Mutations in a nanobody directed at a Fulvivirga DUF3820 family protein

The binder, a 124-residue nanobody, covers a mostly helical surface of a DUF3820 family protein from Fulvivirga, where nonpolar side chains lie among charged ones. All structures and binding effects described here are computed, not measured.

Target sequence: MDGIDMNKARQEMAELLEYRMPFGKYKGTKLMKLPVDYLVWFKQNGFPAGKLGRYLQIVLEFKG

Starting nanobody: QVQLQESGGGLVQAGGSLRLSCAASEHTSNLLAPGWFRQAPGKEREFVAAITWNGDDTYYADSVKGRFTISRDNAKRTQYLQMSSLKPEDTAVYYCAAWLAISLGGGFRLKRYWGQGTQVTVSS

A model of the two together, with the target as the first chain:
């Protein structure tokens, strides 16, 4: 894609890979370790707003 | 558009080892991670392993952790999956994958590309 800042994308990916679920059943678990079924539940019921929701969508795109 | 070519599949006895290779047709400036998926007959395709663009971070499905190792050679645009202690349940078509960053709105999203697959059969 024209205009994408790959340094920023790689930094965000690096942050995402260490990001931990801040609440719920999997509080403290790295997002990349979340079960696919749990991620699908967010897709079906709505992702949280903000960075967490965006990162959950990306993890599902990565693993799903 | 990048094209991915797998090689190295085949028939191997349980407990054996096999090394899969995947070459990319061209350099992609937006590559975030190469990786592998697999699909056994009658099952959905499942994530196996991924490695980040810089080679420092690796991720594995629980079912293969400790037995499979992903690596890559940036100069050759090639990634490898070393499979050891193979089990009959590892039998599947293995697909090379690449996750590329694309810009959508105020952030990045992933676009995933696939190879054509290579058959791995583990006999008991």
């Amino acid at each position: 894609m024209d205009g994408i800042d790959m340094n920023k994308a790689r930094q965000e990916m690096a942050e995402l890979l260490e990001y931990r679920m801040p609440f719920g059943k999997y509080k403290g678990t790295k997002l990349m370790k979340l079960p696919v079924d749990y991620l699908v539940w967010f897709k079906q019921n709505g992702f949280p707003a903000g960075k967490l929701g965006r990162y959950l969508q990306i993890v599902l795109e990565f693993k799903g | 558009q990048v094209q991915l070519q797998e090689s190295g599949g085949g028939l191997v006895q349980a407990g054996g080892s096999l090394r899969l290779s995947c070459a990319a047709s061209e350099h992609t400036s937006n590559l975030l991670a190469p990786g592998w998926f697999r699909q056994a007959p009658g099952k959905e395709r499942e994530f196996v392993a991924a490695i980040t663009w810089n080679g420092d971070d690796t991720y594995y499905a629980d079912s293969v952790k400790g037995r499979f190792t992903i690596s890559r050679d940036n100069a050759k645009r090639t990634q490898y999956l070393q499979m050891s202690s193979l089990k009959p349940e590892d039998t599947a078509v293995y697909y090379c994958a690449a996750w590329l960053a694309i810009s959508l709105g105020g952030g990045f999203r992933l676009k995933r590309y696939w190879g054509q697959g290579t058959q791995v059969t583990v006999s008991s």

Residues are numbered sequentially along each chain, not by an antibody scheme. At the start, binder CDR1 lies against target M6, A9 and R10, CDR2 meets target R10 and L17, and CDR3 stretches from target I4 to F62. Each mutant is made from the working design, the best so far, and compared with it.

Under I102V, predicted affinity for the target holds steady. This CDR3 residue only grazes target I4, whether as isoleucine or as the smaller valine, so the missing carbon probably has little to contribute. The mutation is not kept.

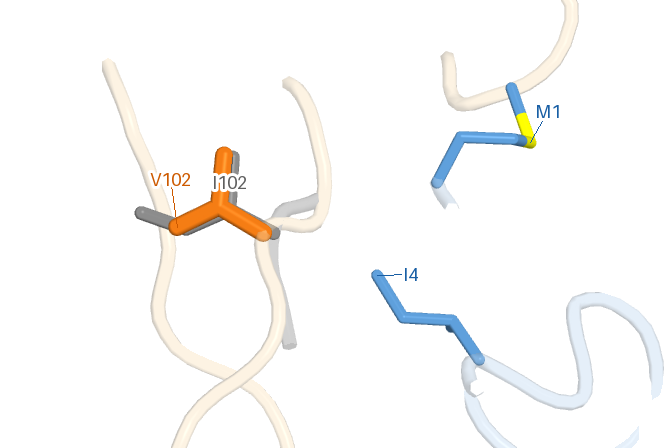
I102V near target M1 and I4, with the old side chain in gray, the new one in orange and target residues in blue. Here and below, any dashes link polar atoms that lie close in one sampled model; the text counts only contacts that most of the models share.

The model suggests that I102W leaves affinity about where it was. Tryptophan makes fuller contact with target I4, but the binder shifts. Its Y59 trades target L17 for K33, its F47 reaches target K63, and its L32 leaves target R10. Gains and losses may cancel, and the starting sequence remains the working design.

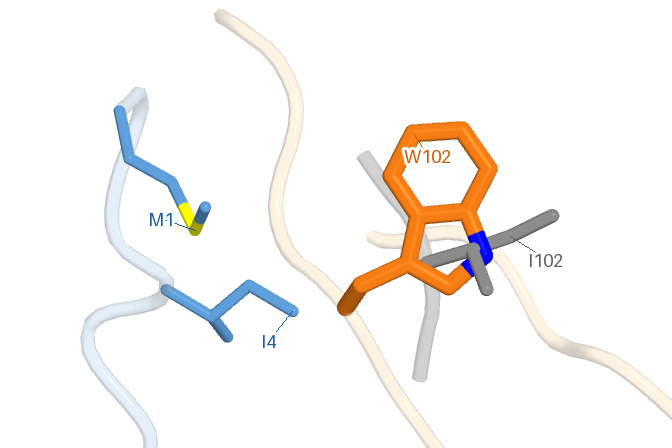
I102W with target M1 and I4.

For L32F, the predicted effect on binding is favorable. The CDR1 leucine rests against target M6, A9 and R10, whereas the phenylalanine, with the binder repositioned, sits among target M13, L16, L17, M32 and F62. Binder A33, T52 and W53 also gain contacts with target F62, L17 and A14, respectively, although a few others are lost. A large aromatic ring suits such nonpolar surroundings, and its burial likely explains the gain. L32F enters the working design.

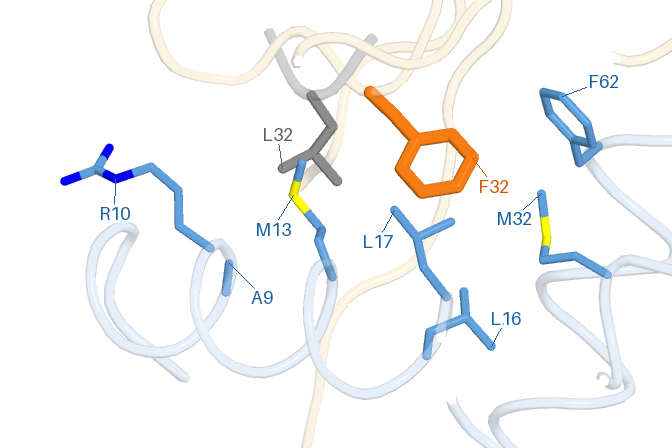
L32F with target A9, R10, M13, L16, L17, M32 and F62.

F108Y appears to impair binding in the model. The CDR3 phenylalanine lies against target E12, M13 and I58. Tyrosine keeps E12 but exchanges M13 and I58 for I4 and A9, while binder F32 loses target M32. The added hydroxyl may fit poorly between the nonpolar side chains and displace the ring. F108 is retained.

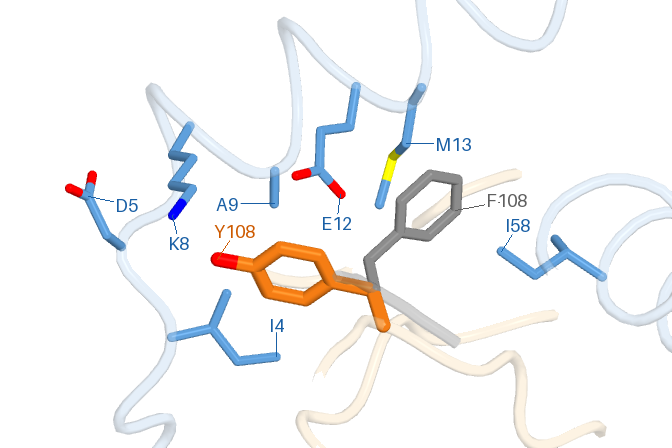
F108Y with target residues including I4, A9, E12, M13 and I58.

When introduced together, N30K+G105Y+L110Q are predicted to impair binding severely. The model cannot place this mutant reliably on the target. Beforehand, binder N30 in CDR1 touches target M6, and G105 in CDR3 has no consistent partner. L110, also in CDR3, lies against target I58 and F62, with a backbone hydrogen bond to E61. A polar glutamine could be costly there, but no mutation can be singled out, and all are discarded.

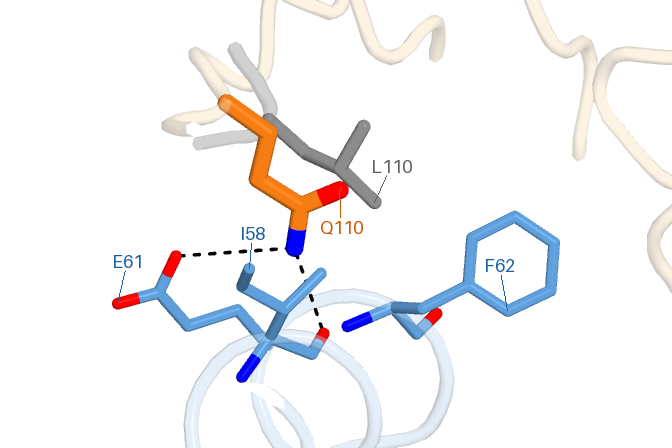
L110Q with target I58, E61 and F62.

Under R109Y, computed affinity is essentially unchanged. The CDR3 arginine forms a salt bridge with target E61, while tyrosine merely brushes target I58. Binder W99 also loses its hydrogen bonds to the target backbone, but binder A101, I102 and S103 gain contacts with target M13, I4 and D5. The salt bridge thus seems dispensable, or at least replaceable. The working design keeps R109.

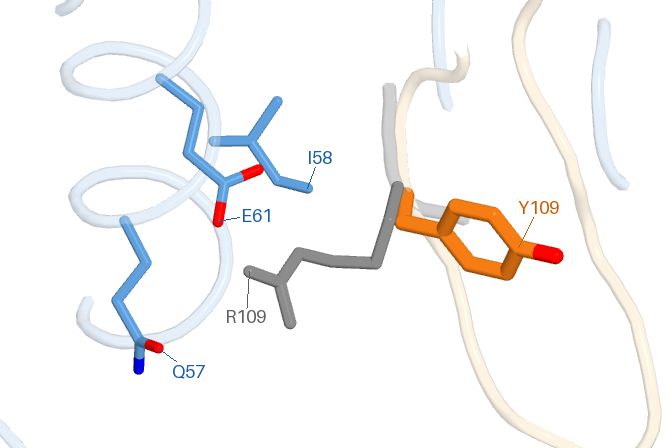
R109Y with target Q57, I58 and E61.

The model suggests that R112P leaves affinity lower than before. The CDR3 arginine makes only light contact with target E61, F62 and G64. Proline sits more closely against E61 and F62, but the binder moves, and its F32 slides from target M32 and F62 toward M6, A9 and R10. Proline restricts the backbone and cannot donate hydrogen bonds, so it may disturb the loop and thereby partly unseat F32. It is not adopted.

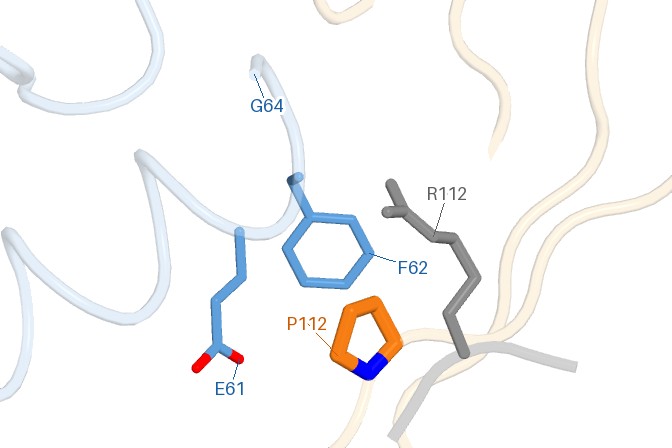
R112P with target E61, F62 and G64.

For F108L, the computed effect on binding is unfavorable. Leucine preserves the contacts with target E12, M13 and I58, and adds target A9 and a backbone hydrogen bond to E12. Binder W99 loses its hydrogen bonds, but that also happens in R109Y without a net penalty, so the contacts do not readily explain the result. Together with F108Y, it suggests a preference for a flat, wholly nonpolar ring. F108 stays.

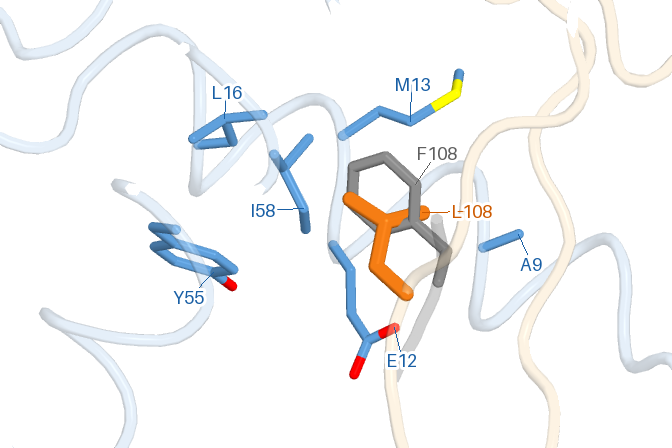
F108L with target A9, E12, M13, L16, Y55 and I58.

Y59W appears to have no clear effect on modelled binding. In the working design, this CDR2 tyrosine contacts target M32, K33 and F62. Tryptophan keeps M32 and F62 but gives up K33, and binder W99 loses its bond to target E61. Either ring seems able to cover the nonpolar pair, and tyrosine remains.

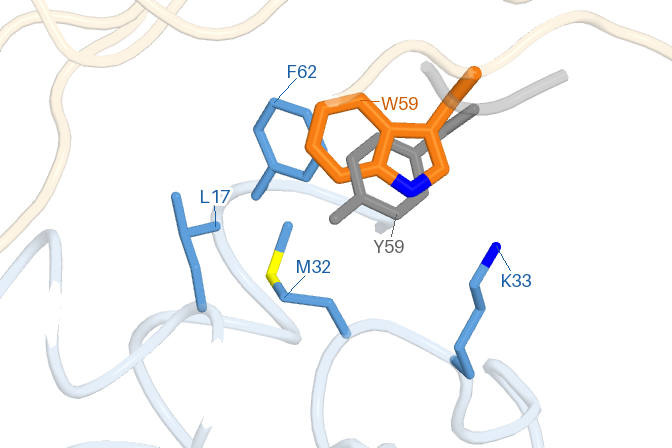
Y59W with target L17, M32, K33 and F62.

When introduced into CDR3, L104E+G107Q+L110M sharply impair predicted binding. No dependable complex emerges. In the working design, binder L104 makes no lasting contact, G107 skims target E12 and R54, and L110 rests on target I58 and F62. The added charge, the loss of a flexible glycine or the reshaped side chain at 110 could each contribute. None is carried forward.

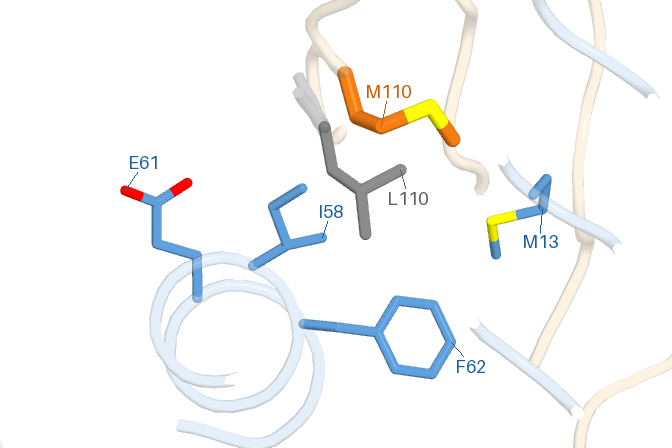
L110M with target M13, I58, E61 and F62.

Under W99R, predicted affinity drops steeply. The CDR3 tryptophan lies against target F62 and hydrogen-bonds to the backbone of target E61 and F62, whereas the arginine mutant finds no well-defined position on the target. Other mutants lose those bonds without a predicted penalty, so the likelier cause is replacing a broad aromatic surface with a flexible, charged chain. W99 is kept.

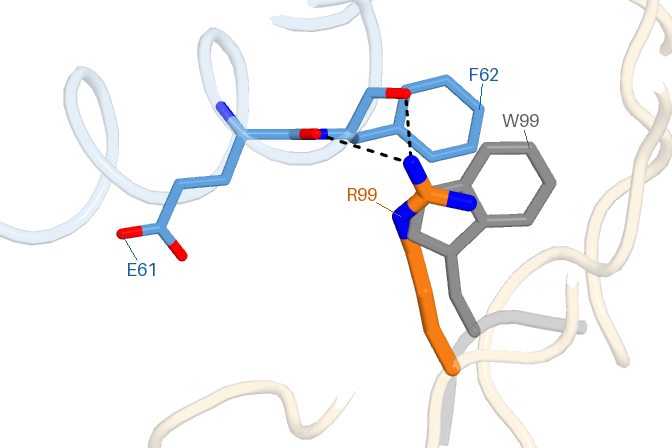
W99R with target E61 and F62.

The model suggests that N30H leaves affinity roughly as it was. Asparagine and histidine both touch target M6 from CDR1, and the other contacts are unchanged. The site seems to accept either polar side chain, and the working design keeps N30.

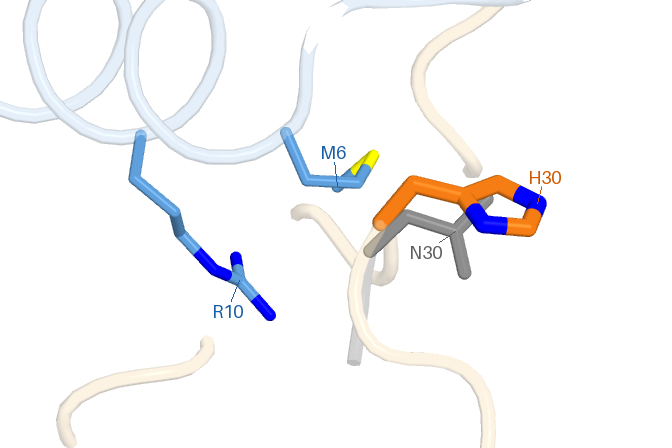
N30H with target M6 and R10.

For I102V+S103P+G106I, the predicted effect on binding is favorable. All lie in CDR3. Position 102 has no stable target contact before or after, and I106 stays at the periphery, just reaching target R54. Proline at 103 meets target D5 and M6, where serine met I4. Binder S29 gains a hydrogen bond to target R10 and binder A101 reaches target M13, while W99 loses its hydrogen bonds. Proline may stiffen the loop usefully, and I102V was neutral in the starting design, but the credit cannot be divided. All three join the working design.

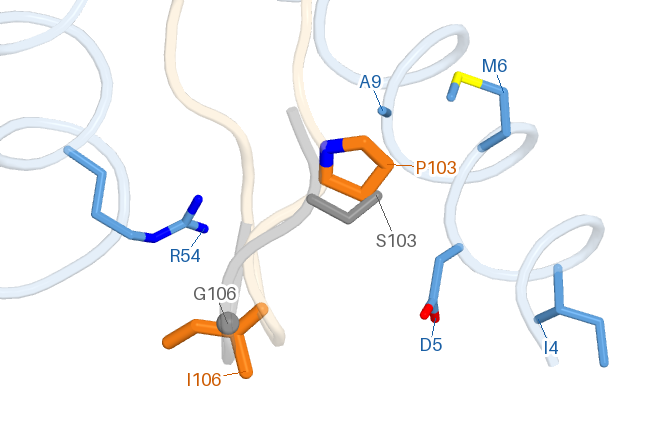
S103P and G106I with target I4, D5, M6, A9 and R54.

P34T appears to improve binding in the model. Neither residue at this CDR1 position makes a consistent target contact, so the effect is presumably indirect. Binder F47 gains target F62, and binder S29 now bonds to target R10 through its backbone. Against this, binder W53 loses target A14, and binder D57 approaches the similarly charged target E18. Removing proline may let the backbone near F32 settle better, though the contacts do not establish this. P34T is carried forward.

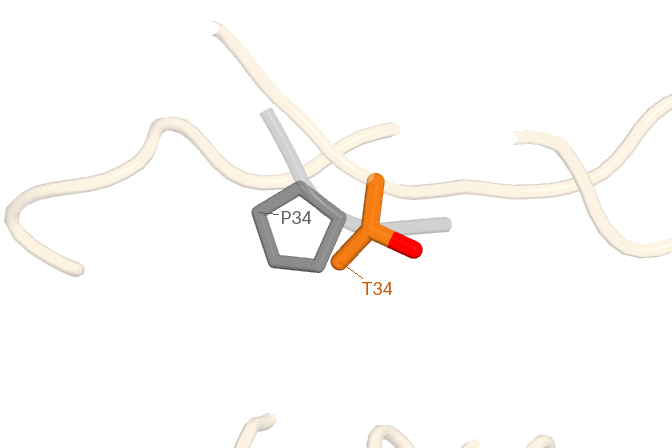
P34T, with no target residue close enough to be drawn.

When introduced into the working design, S29K+F108V+R109G greatly weaken predicted binding. In CDR1, lysine preserves the backbone hydrogen bond from position 29 to target R10. In CDR3, valine keeps target A9 and gains a backbone bond to R54, but loses E12, M13 and I58, while glycine exchanges a faint contact with target E61 for one with I58. Binder F32 also loses target L16. Removal of the ring at 108 is a plausible cause, given the earlier substitutions there, but it is not isolated. The mutant is set aside.

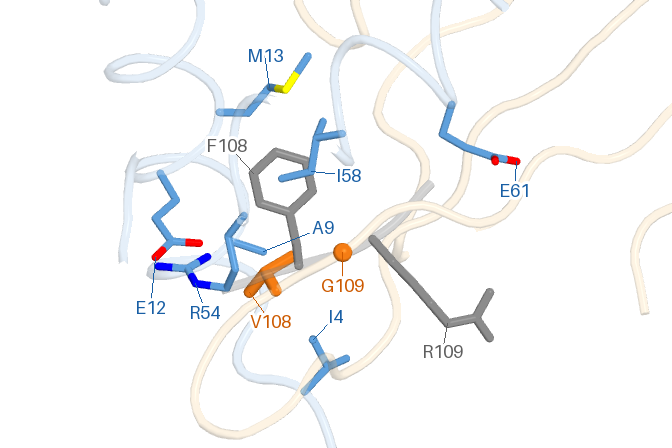
F108V and R109G with target residues including A9, E12, M13, R54, I58 and E61.

Under L110F, computed affinity goes down. Phenylalanine retains the contacts with target I58 and F62 and the backbone hydrogen bond to E61, and also lies against E61. However, binder F32 loses target L16. The bulkier ring may hold the binder slightly away from the nonpolar patch, so that a local gain costs contact elsewhere. L110 is retained.

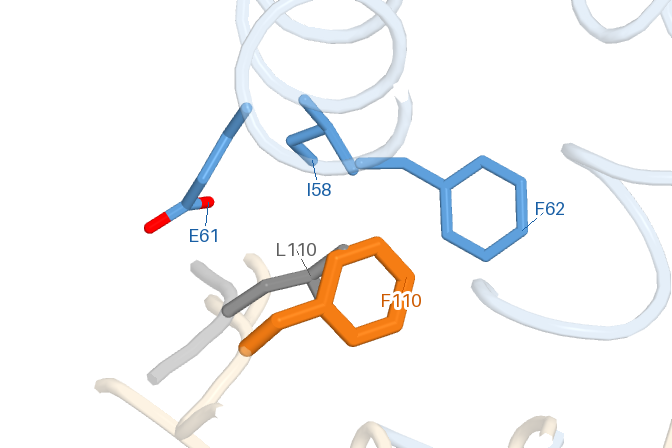
L110F with target I58, E61 and F62.

The best design overall carries L32F+P34T+I102V+S103P+G106I. It is predicted to bind far better than the starting nanobody, and its interface is modelled with confidence.

Final nanobody: QVQLQESGGGLVQAGGSLRLSCAASEHTSNLFATGWFRQAPGKEREFVAAITWNGDDTYYADSVKGRFTISRDNAKRTQYLQMSSLKPEDTAVYYCAAWLAVPLGIGFRLKRYWGQGTQVTVSS

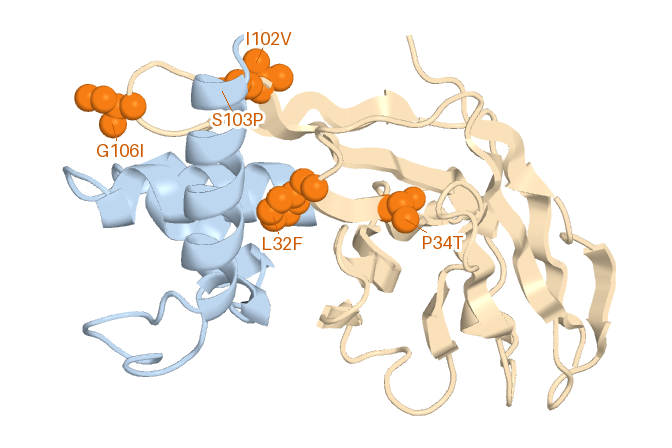
The final complex, with the target in pale blue, the binder in pale orange and side chains that differ from the start as orange spheres.

For this target, the predictions favor well-fitted nonpolar coverage of M13, L16, L17, M32, I58 and F62. On the binder, that means phenylalanine at 32 to reach across the patch, phenylalanine at 108 against target M13 and I58, tryptophan at 99 against target F62, and leucine at 110 against target I58 and F62. Tyrosine and tryptophan serve about equally at 59. Backbone-mediated hydrogen bonds from binder S29 to target R10, and from binder W99, L110 and R112 to the target's end, complete the interface. Threonine is favored over proline at 34, and V102, P103 and I106 are favored as a set.

Binder positions 30, 102 and 109 tolerate the single substitutions tested but gain nothing from them. The predictions argue against arginine at 99, tyrosine or leucine at 108, phenylalanine at 110 and proline at 112, and for caution with combined mutations that include 108 or 110. An added contact is not enough in itself, especially when it comes with a looser fit of binder F32 in the target's nonpolar patch.